User: How can an antibody grip a surface that mixes charged side chains with a tryptophan and small hydrophobic patches? The target is 8-oxo-dGTP diphosphatase from Thermodesulfobacteriota.

Target sequence: MRPTDWVPVVAAVVRRGDGRVLLAQRPSGAHAGLWEFPGGKVEPGETPEQALARELWEELGIGVEVGEVLATVEHRYPHIAIRMTAYACRLVEGEPRGLHGQAVAWASPVEMSRYPMPEADVPIARLVAAGAPSPP

Starting Fv: VH: EVKLQESGGGLVQPGGSLKLSCATSGFDISKYVMYWVRQTPEKRLEWVAYIRPLYNLKYYPDTVKGRFTISRDNAKNTLYLQMSRLKSEDTAMYYCARFDRKTSSLYWGQGTTVTVSS VL: DIVLTQSPSSLSASLGDTITITCHASQNIESYLSWYQQKPGNIPKLLIYKASNLHTGVPSRFSGSGSGTGFTLTISSLQPEDIATYYCQQDFDPNITFGGGTKLEIK

The predicted pose of the binder on its target:
Amino acid sequence: MRPTDWVPVVAAVVRRGDGRVLLAQRPSGAHAGLWEFPGGKVEPGETPEQALARELWEELGIGVEVGEVLATVEHRYPHIAIRMTAYACRLVEGEPRGLHGQAVAWASPVEMSRYPMPEADVPIARLVAAGAPSPP
Amino acid sequence: EVKLQESGGGLVQPGGSLKLSCATSGFDISKYVMYWVRQTPEKRLEWVAYIRPLYNLKYYPDTVKGRFTISRDNAKNTLYLQMSRLKSEDTAMYYCARFDRKTSSLYWGQGTTVTVSS
Amino acid sequence: DIVLTQSPSSLSASLGDTITITCHASQNIESYLSWYQQKPGNIPKLLIYKASNLHTGVPSRFSGSGSGTGFTLTISSLQPEDIATYYCQQDFDPNITFGGGTKLEIK
Repeated sequence: MRPTDWVPVVAAVVRRGDGRVLLAQRPSGAHAGLWEFPGGKVEPGETPEQALARELWEELGIGVEVGEVLATVEHRYPHIAIRMTAYACRLVEGEPRGLHGQAVAWASPVEMSRYPMPEADVPIARLVAAGAPSPP
Repeated sequence: EVKLQESGGGLVQPGGSLKLSCATSGFDISKYVMYWVRQTPEKRLEWVAYIRPLYNLKYYPDTVKGRFTISRDNAKNTLYLQMSRLKSEDTAMYYCARFDRKTSSLYWGQGTTVTVSS
Repeated sequence: DIVLTQSPSSLSASLGDTITITCHASQNIESYLSWYQQKPGNIPKLLIYKASNLHTGVPSRFSGSGSGTGFTLTISSLQPEDIATYYCQQDFDPNITFGGGTKLEIK
């Protein structure tokens, strides 16, 4: 019964040629002020790739090509339990910009510890900081 | 040479349907955000649909959502706009347009006129 | 949707004048604004992109400025061929929007 409580969430690790990765800061809500790997919930009838491509377009105005899974993180917050799947993504269109008031940043692996993040994002940030994303 | 040529416009009664086509050449339509933009008789410009290169994602303003459908045939390098339940307010010149990322702007087709009148 | 408000809606000027047209965005759009010229019977023609960059082949008497919410198109040394309607357009949001247009007439 535990697996049916998890809300599927997708997150993007968008790596720039200099090794920096894209983060977005929430302007409001439960995690306001925290920096996260951009993404969102998977809607009914979507594949995870479709959801991620849609979320990045609608929130940051960028087109991405969704690659391989880098990590899956299960986390229980006080009012939601999420299963977040992080994907390697390639930026193919646009420059990131917060369409809904988000701040954006390109963070280096060294800088990751300076960005306050939701707890579910921390394991992904550690993977990125270690320089060991699995896919090309 | 990049070319965009619309066709399929004409006179139609309210409640009717039309399908517009945009034949393109000189680029791969599957790699671009493609728009339909209309210009009303009052000279206002407004988008009515766009389609993204990946994942077949399509977008519409509320004024046409449920009545208009954008699609493309990548093998024929052709963009379409299916219009249904047309209203007099839909009377306009309809342009297809390619979004040019380098200039962050539109490359316009020649337009086709749609007139919705009794 | 992001609303663009152009001012003035129409303008009458003499040959050789310098004129300005303004475009106000309902929210911060950074520099994601372009300017188009549309002569009667023609399709829109790109003049300025990303607020201040002159498009290839456009005379240097055209210039653009601004960022955030306020933008200006300037035409110096007004020529007879500049009779047209001018539109601003934002693409900060892919739900692109246009200003209402400014009709330029030469006295």

Advisor: It must cover the nonpolar parts while giving buried polar groups partners. The heavy chain faces the helix bearing target W57 and nearby strands; the light chain meets the loop around target R97. Every structure and binding outcome here is computed, not measured. Numbering runs sequentially along each chain, and residues without a heavy or light label are the target's.

User: In the first trial, would light E30->R/light F92->Y loosen the grip?

Advisor: No, the predicted grip tightens, making this the incumbent. Light Y92 keeps phenylalanine's backbone hydrogen bond to R97 and its packing against R97 and L99. Light E30 only grazes R97, while arginine also brushes E95 and P96. These small differences don't explain the gain.

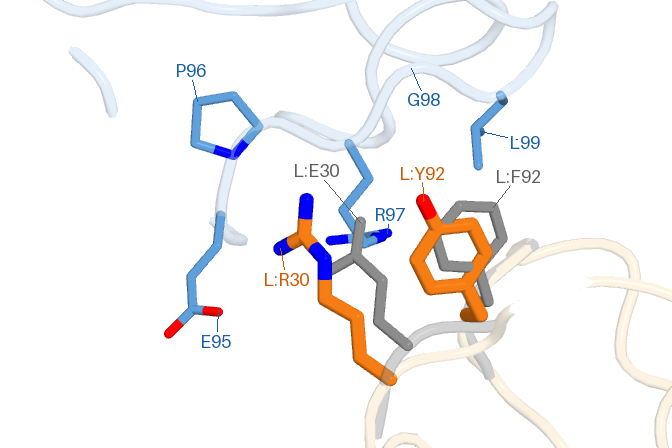
Light F92->Y/light E30->R near target E95, R97 and L99, with old side chains gray, new ones orange and target residues blue. These views use one predicted model apiece and draw its polar contacts as dashes; the discussion ignores those that don't recur across predictions.

User: Would heavy L54->V/heavy Y55->F/heavy Y59->L disrupt binding?

Advisor: Yes, severely, in the prediction. No reliable pose emerges. In the incumbent, heavy L54 rests against E65, heavy Y55 hydrogen-bonds to the V66 backbone, and heavy Y59 covers W57 and E58. Trimming all these CDR-H2 side chains may remove too much.

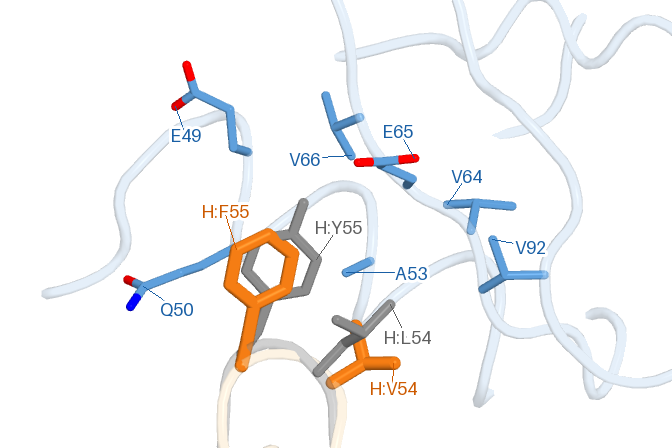
Heavy Y55->F/heavy L54->V near target A53, E65 and V66.

User: Would heavy R52->W/heavy R101->Y bind more weakly or more strongly than the incumbent?

Advisor: Far more weakly, by prediction, with no settled pose. Heavy R52 and heavy R101 hydrogen-bond to the backbones of A53 and V92, respectively, and rigid aromatics probably cannot reproduce their reach.

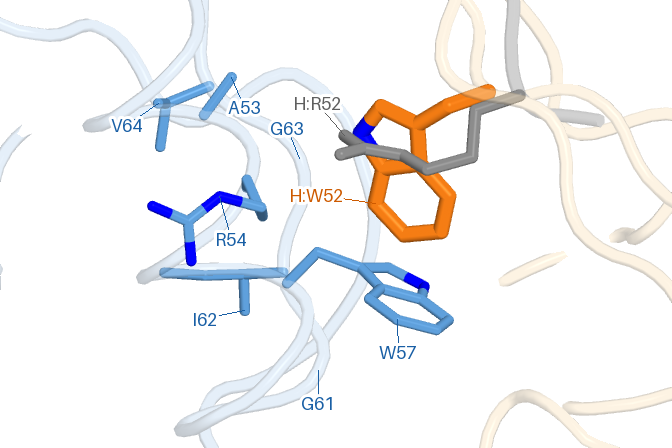
Heavy R52->W near target A53 and W57.

User: Before I order heavy Y55->F/light D93->I, does it hurt binding?

Advisor: Yes, predicted binding suffers badly, and placement becomes uncertain. Light D93 only skims L99, while phenylalanine lacks the hydroxyl heavy Y55 can offer the V66 backbone. That loss is a recurring suspect, though never isolated.

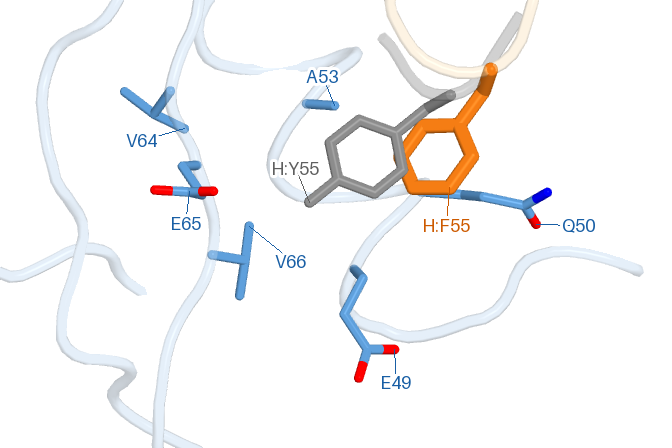
Heavy Y55->F near target Q50, A53 and V66.

User: Assess whether heavy R52->N/light Y92->E gains or loses affinity.

Advisor: It is expected to lose heavily, and has no dependable pose. Asparagine may be too short to lie along W57 as heavy R52 does, and glutamate removes light Y92's ring from R97 and L99.

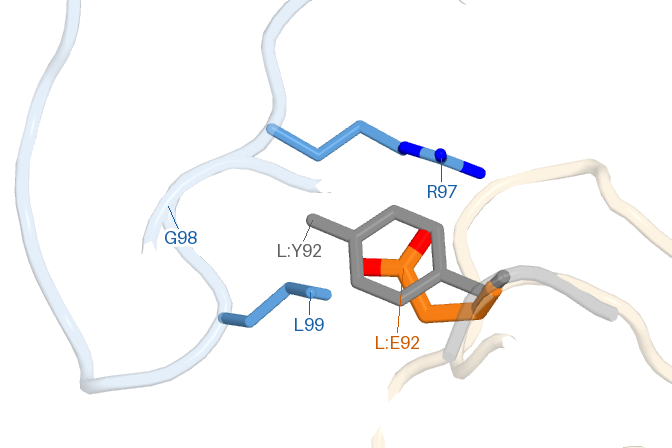
Light Y92->E near target R97 and L99.

User: Would heavy L54->K/light R30->D/light Y92->M lose grip?

Advisor: Yes, the modelled grip loosens drastically, leaving no trustworthy pose. Lysine beside E65 sounds attractive, but light D30 could repel E95, and methionine lacks light Y92's flat face for R97. The causes can't be separated.

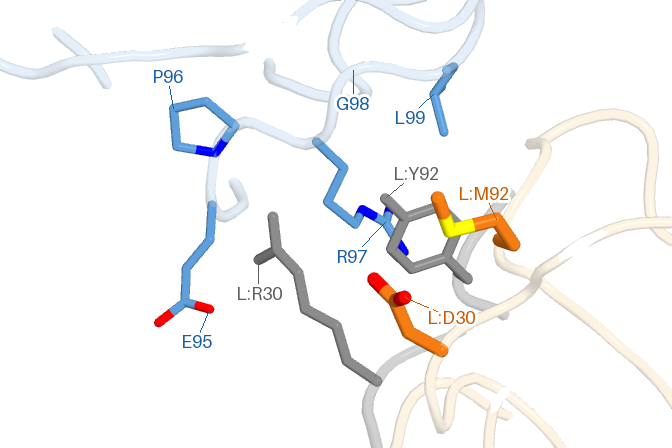
Light Y92->M/light R30->D near target E95, R97 and L99.

User: Does heavy R52->W/light Y92->N disrupt binding?

Advisor: Yes, the predicted disruption is large, and the antibody finds no clear placement. Heavy R52's bond to A53 and light Y92's cover over R97 and L99 are both at stake, plausibly weakening each chain's hold.

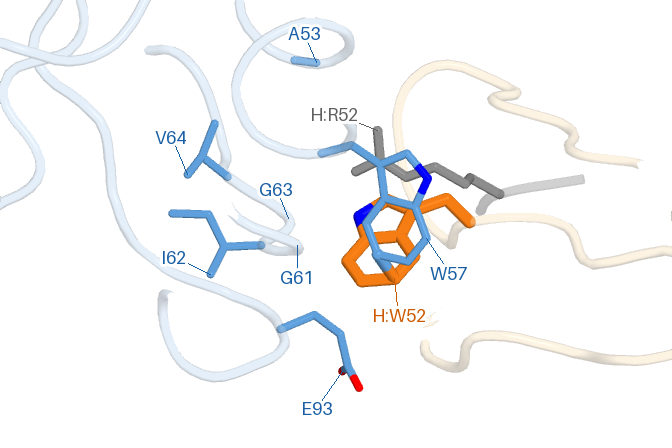
Heavy R52->W near target A53, W57 and E93.

User: Is heavy Y55->R/light R30->N weaker or stronger?

Advisor: Much weaker, the predictions say, without a credible pose. Light R30's contacts are faint, so I suspect heavy Y55, whose ring fits against Q50, A53 and V66 as a flexible arginine may not.

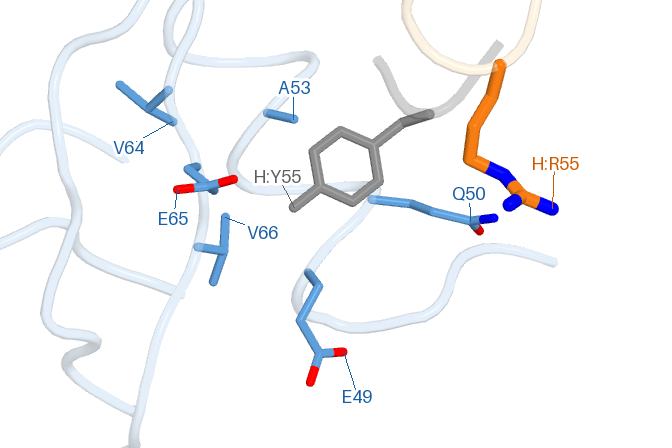
Heavy Y55->R near target Q50, A53 and V66.

User: If I order heavy Y59->I/light Y32->R, will binding suffer?

Advisor: Yes, greatly, as modelled. Heavy I59 merely grazes R54 and E58, where tyrosine covers W57 and E58. Light R32 gives up tyrosine's hydrogen bond to E95 and puts positive charge beside R97, probably repelling it. Heavy R52 trades its A53 bond for a salt bridge to E93, without rescuing the design.

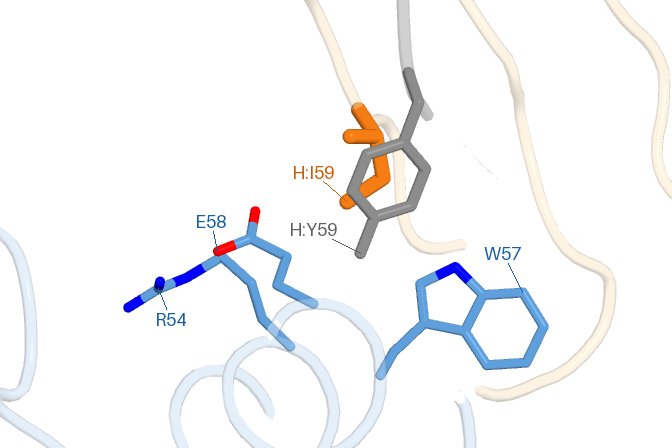
Heavy Y59->I near target R54, W57 and E58.

User: Should heavy Y50->R/light Y92->F gain or lose affinity?

Advisor: It is predicted to lose a great deal, with the pose unresolved. Light F92 makes the same contacts as tyrosine in the starting design, so suspicion falls on losing heavy Y50, which both touches and hydrogen-bonds to W57.

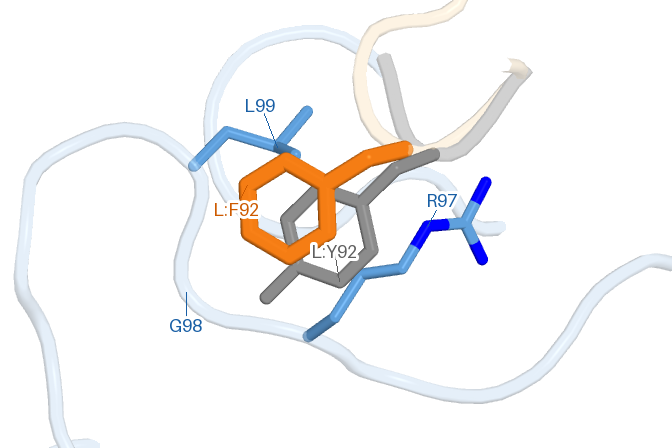
Light Y92->F near target R97 and L99.

User: Would light Y32->G/light Y92->K loosen the grip?

Advisor: Yes, the computed grip loosens sharply. Light G32 makes no lasting contact, and light K92 hardly reaches R97, losing the backbone bond and L99 packing. Removing both rings apparently leaves this loop poorly held, although heavy R52 again switches to E93.

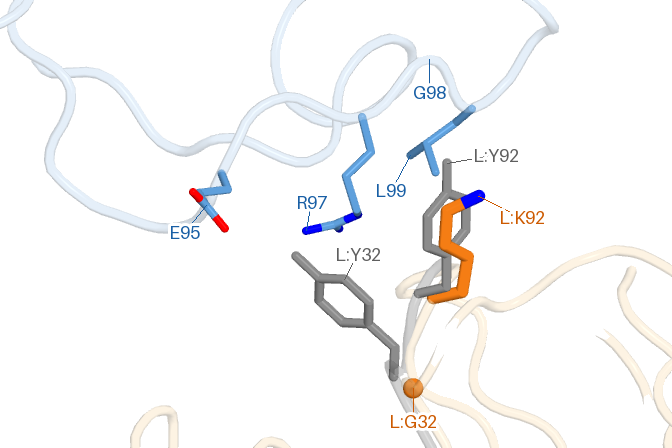
Light Y92->K/light Y32->G near target E95, R97 and L99.

User: Would heavy V33->R/light D93->G disrupt binding?

Advisor: No, it enhances predicted binding and becomes the incumbent. Heavy V33 scarcely reaches W57 and E93; arginine lies against the tryptophan and forms a salt bridge with the glutamate. Light G93 skims L99 as aspartate does. Heavy R52 also switches to E93, heavy Y59 gains a hydrogen bond to E58, and light P94 meets L99. The new arginine is the plausible driver, though glycine may contribute.

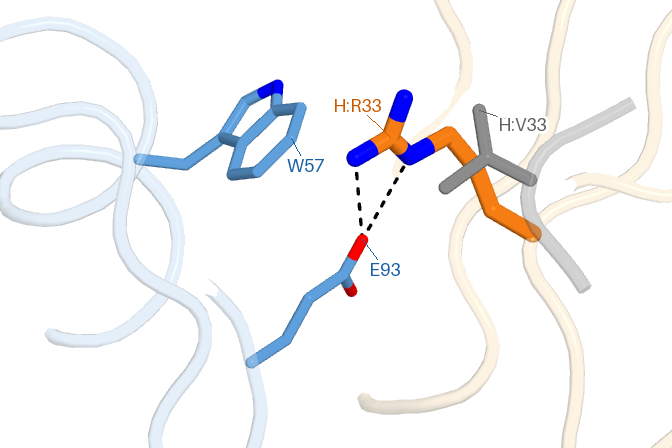
Heavy V33->R near target W57 and E93.

User: Is heavy L54->E/heavy R101->N weaker or stronger than that?

Advisor: Probably neither; the predictions are roughly equal, so the incumbent stays. Heavy E54 leaves leucine's E65 contact for V92, bringing negative charge near E93. Heavy N101 still touches E93 but loses arginine's bond to V92. Both positions seem tolerant, unless their effects cancel.

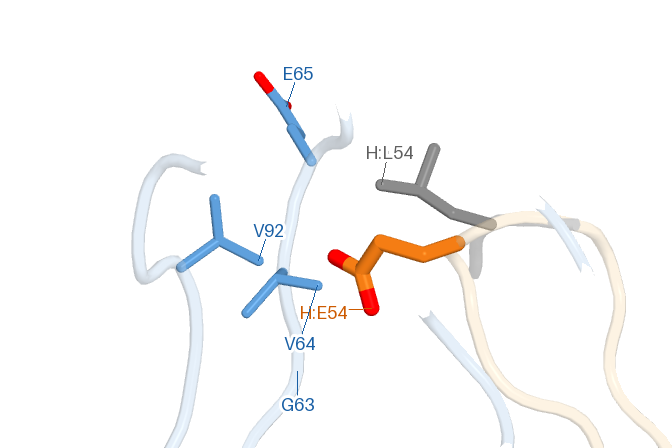
Heavy L54->E near target E65 and V92.

User: Before I order heavy Y50->N/heavy Y55->R/light D91->R, does it hurt?

Advisor: Yes, predicted binding suffers severely, with no convincing pose. The tyrosines that hydrogen-bond to W57 and V66 both go, and light D91's faint contact with R97 could turn repulsive.

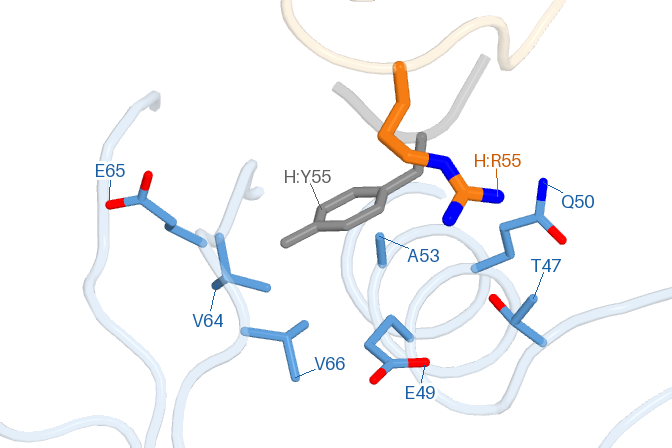
Heavy Y55->R, laid onto the earlier design's pose, near target E49, Q50 and V66.

User: Assess heavy K102->E/light Y32->H/light P94->Q for affinity.

Advisor: It is expected to gain, and becomes the incumbent. Light Q94 reaches W57 and E58, whereas proline touches L99. Light H32 loses the E95 bond and only brushes R97, and heavy 102 has no stable contact either way. Extra cover on W57 may explain the gain, but no mutation is isolated.

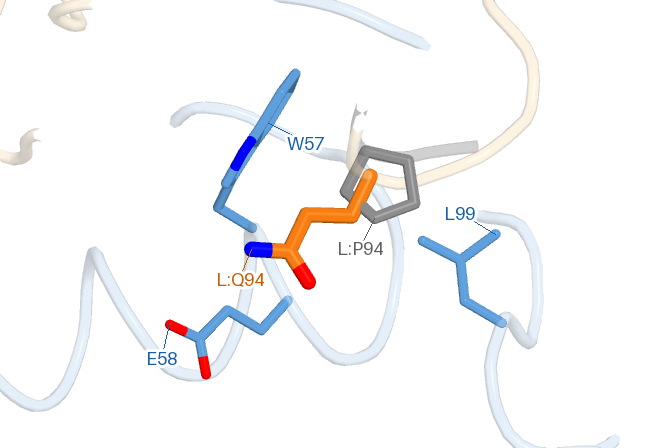
Light P94->Q near target W57, E58 and L99.

User: Would heavy R33->S/heavy Y50->W lose grip?

Advisor: Yes, the predicted grip loosens. Heavy S33 loses arginine's W57 contact and E93 salt bridge, and heavy W50 touches W57 without tyrosine's hydrogen bond. Light D91 also loses its backbone bond to R97, while light Q94 swaps W57 packing for a backbone bond. Bulk seems a poor substitute for matched polar groups.

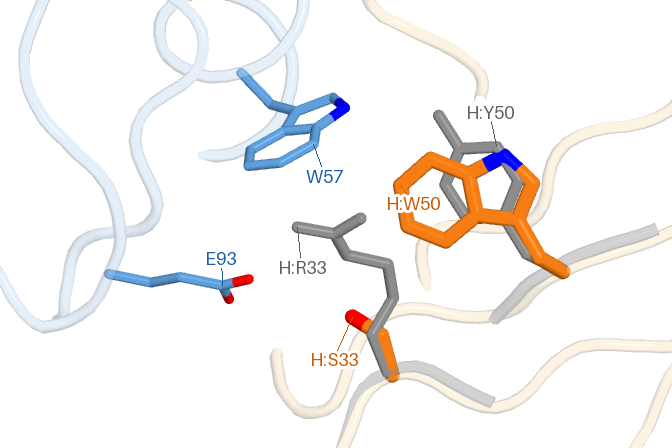
Heavy Y50->W/heavy R33->S near target W57 and E93.

User: Would heavy R52->N/heavy Y59->R/light Y92->V disrupt binding?

Advisor: Yes, profoundly, according to the prediction, and no firm pose remains. The mutations replace heavy R52, which bridges to E93, and the rings covering W57, E58, R97 and L99, probably undermining both chains.

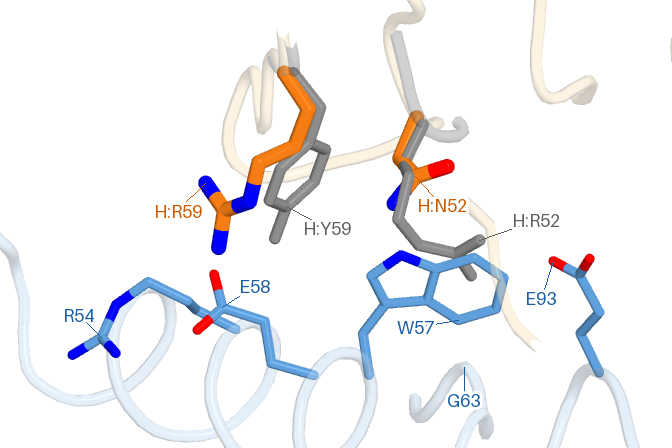
Heavy Y59->R/heavy R52->N, laid onto the earlier design's pose, near target W57, E58 and E93.

User: Which design is best overall?

Advisor: The one carrying heavy V33->R/heavy K102->E and light E30->R/light Y32->H/light F92->Y/light D93->G/light P94->Q. It is predicted to bind far better than the start, with a confidently modelled interface.

Final Fv: VH: EVKLQESGGGLVQPGGSLKLSCATSGFDISKYRMYWVRQTPEKRLEWVAYIRPLYNLKYYPDTVKGRFTISRDNAKNTLYLQMSRLKSEDTAMYYCARFDRETSSLYWGQGTTVTVSS VL: DIVLTQSPSSLSASLGDTITITCHASQNIRSHLSWYQQKPGNIPKLLIYKASNLHTGVPSRFSGSGSGTGFTLTISSLQPEDIATYYCQQDYGQNITFGGGTKLEIK

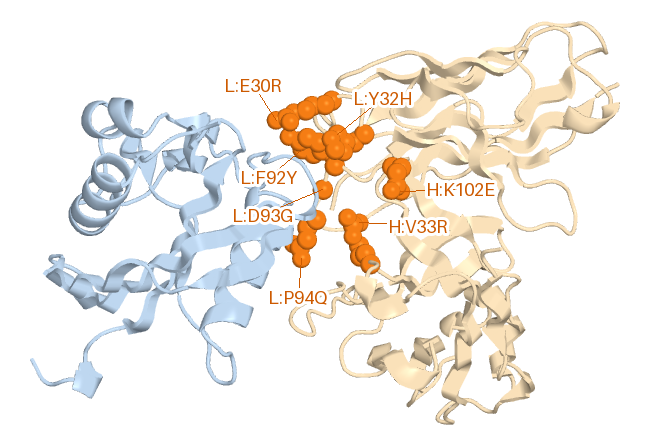
The whole final complex, with the target pale blue, the binder pale orange and side chains that differ from the start as orange spheres.

User: What does this target want from a binder?

Advisor: The predictions favor surrounding W57 with long or aromatic side chains that also carry polar groups. That means arginines at heavy 33 and 52, which bridge to E93, tyrosines at heavy 50 and 59, which hydrogen-bond to W57 and E58, and glutamine at light 94. They also favor tyrosine at heavy 55 for the V66 backbone, and an aromatic at light 92 against R97 and L99. Heavy L57 adds nonpolar contact with A53 and R54 but goes untested. Heavy 54, heavy 101 and light 32 appear more adaptable.

They argue against removing those rings or hydroxyls, replacing the arginines at heavy 33 and 52, or crowding R97 with positive charge. Since every trial combines mutations, each single-position preference remains an inference.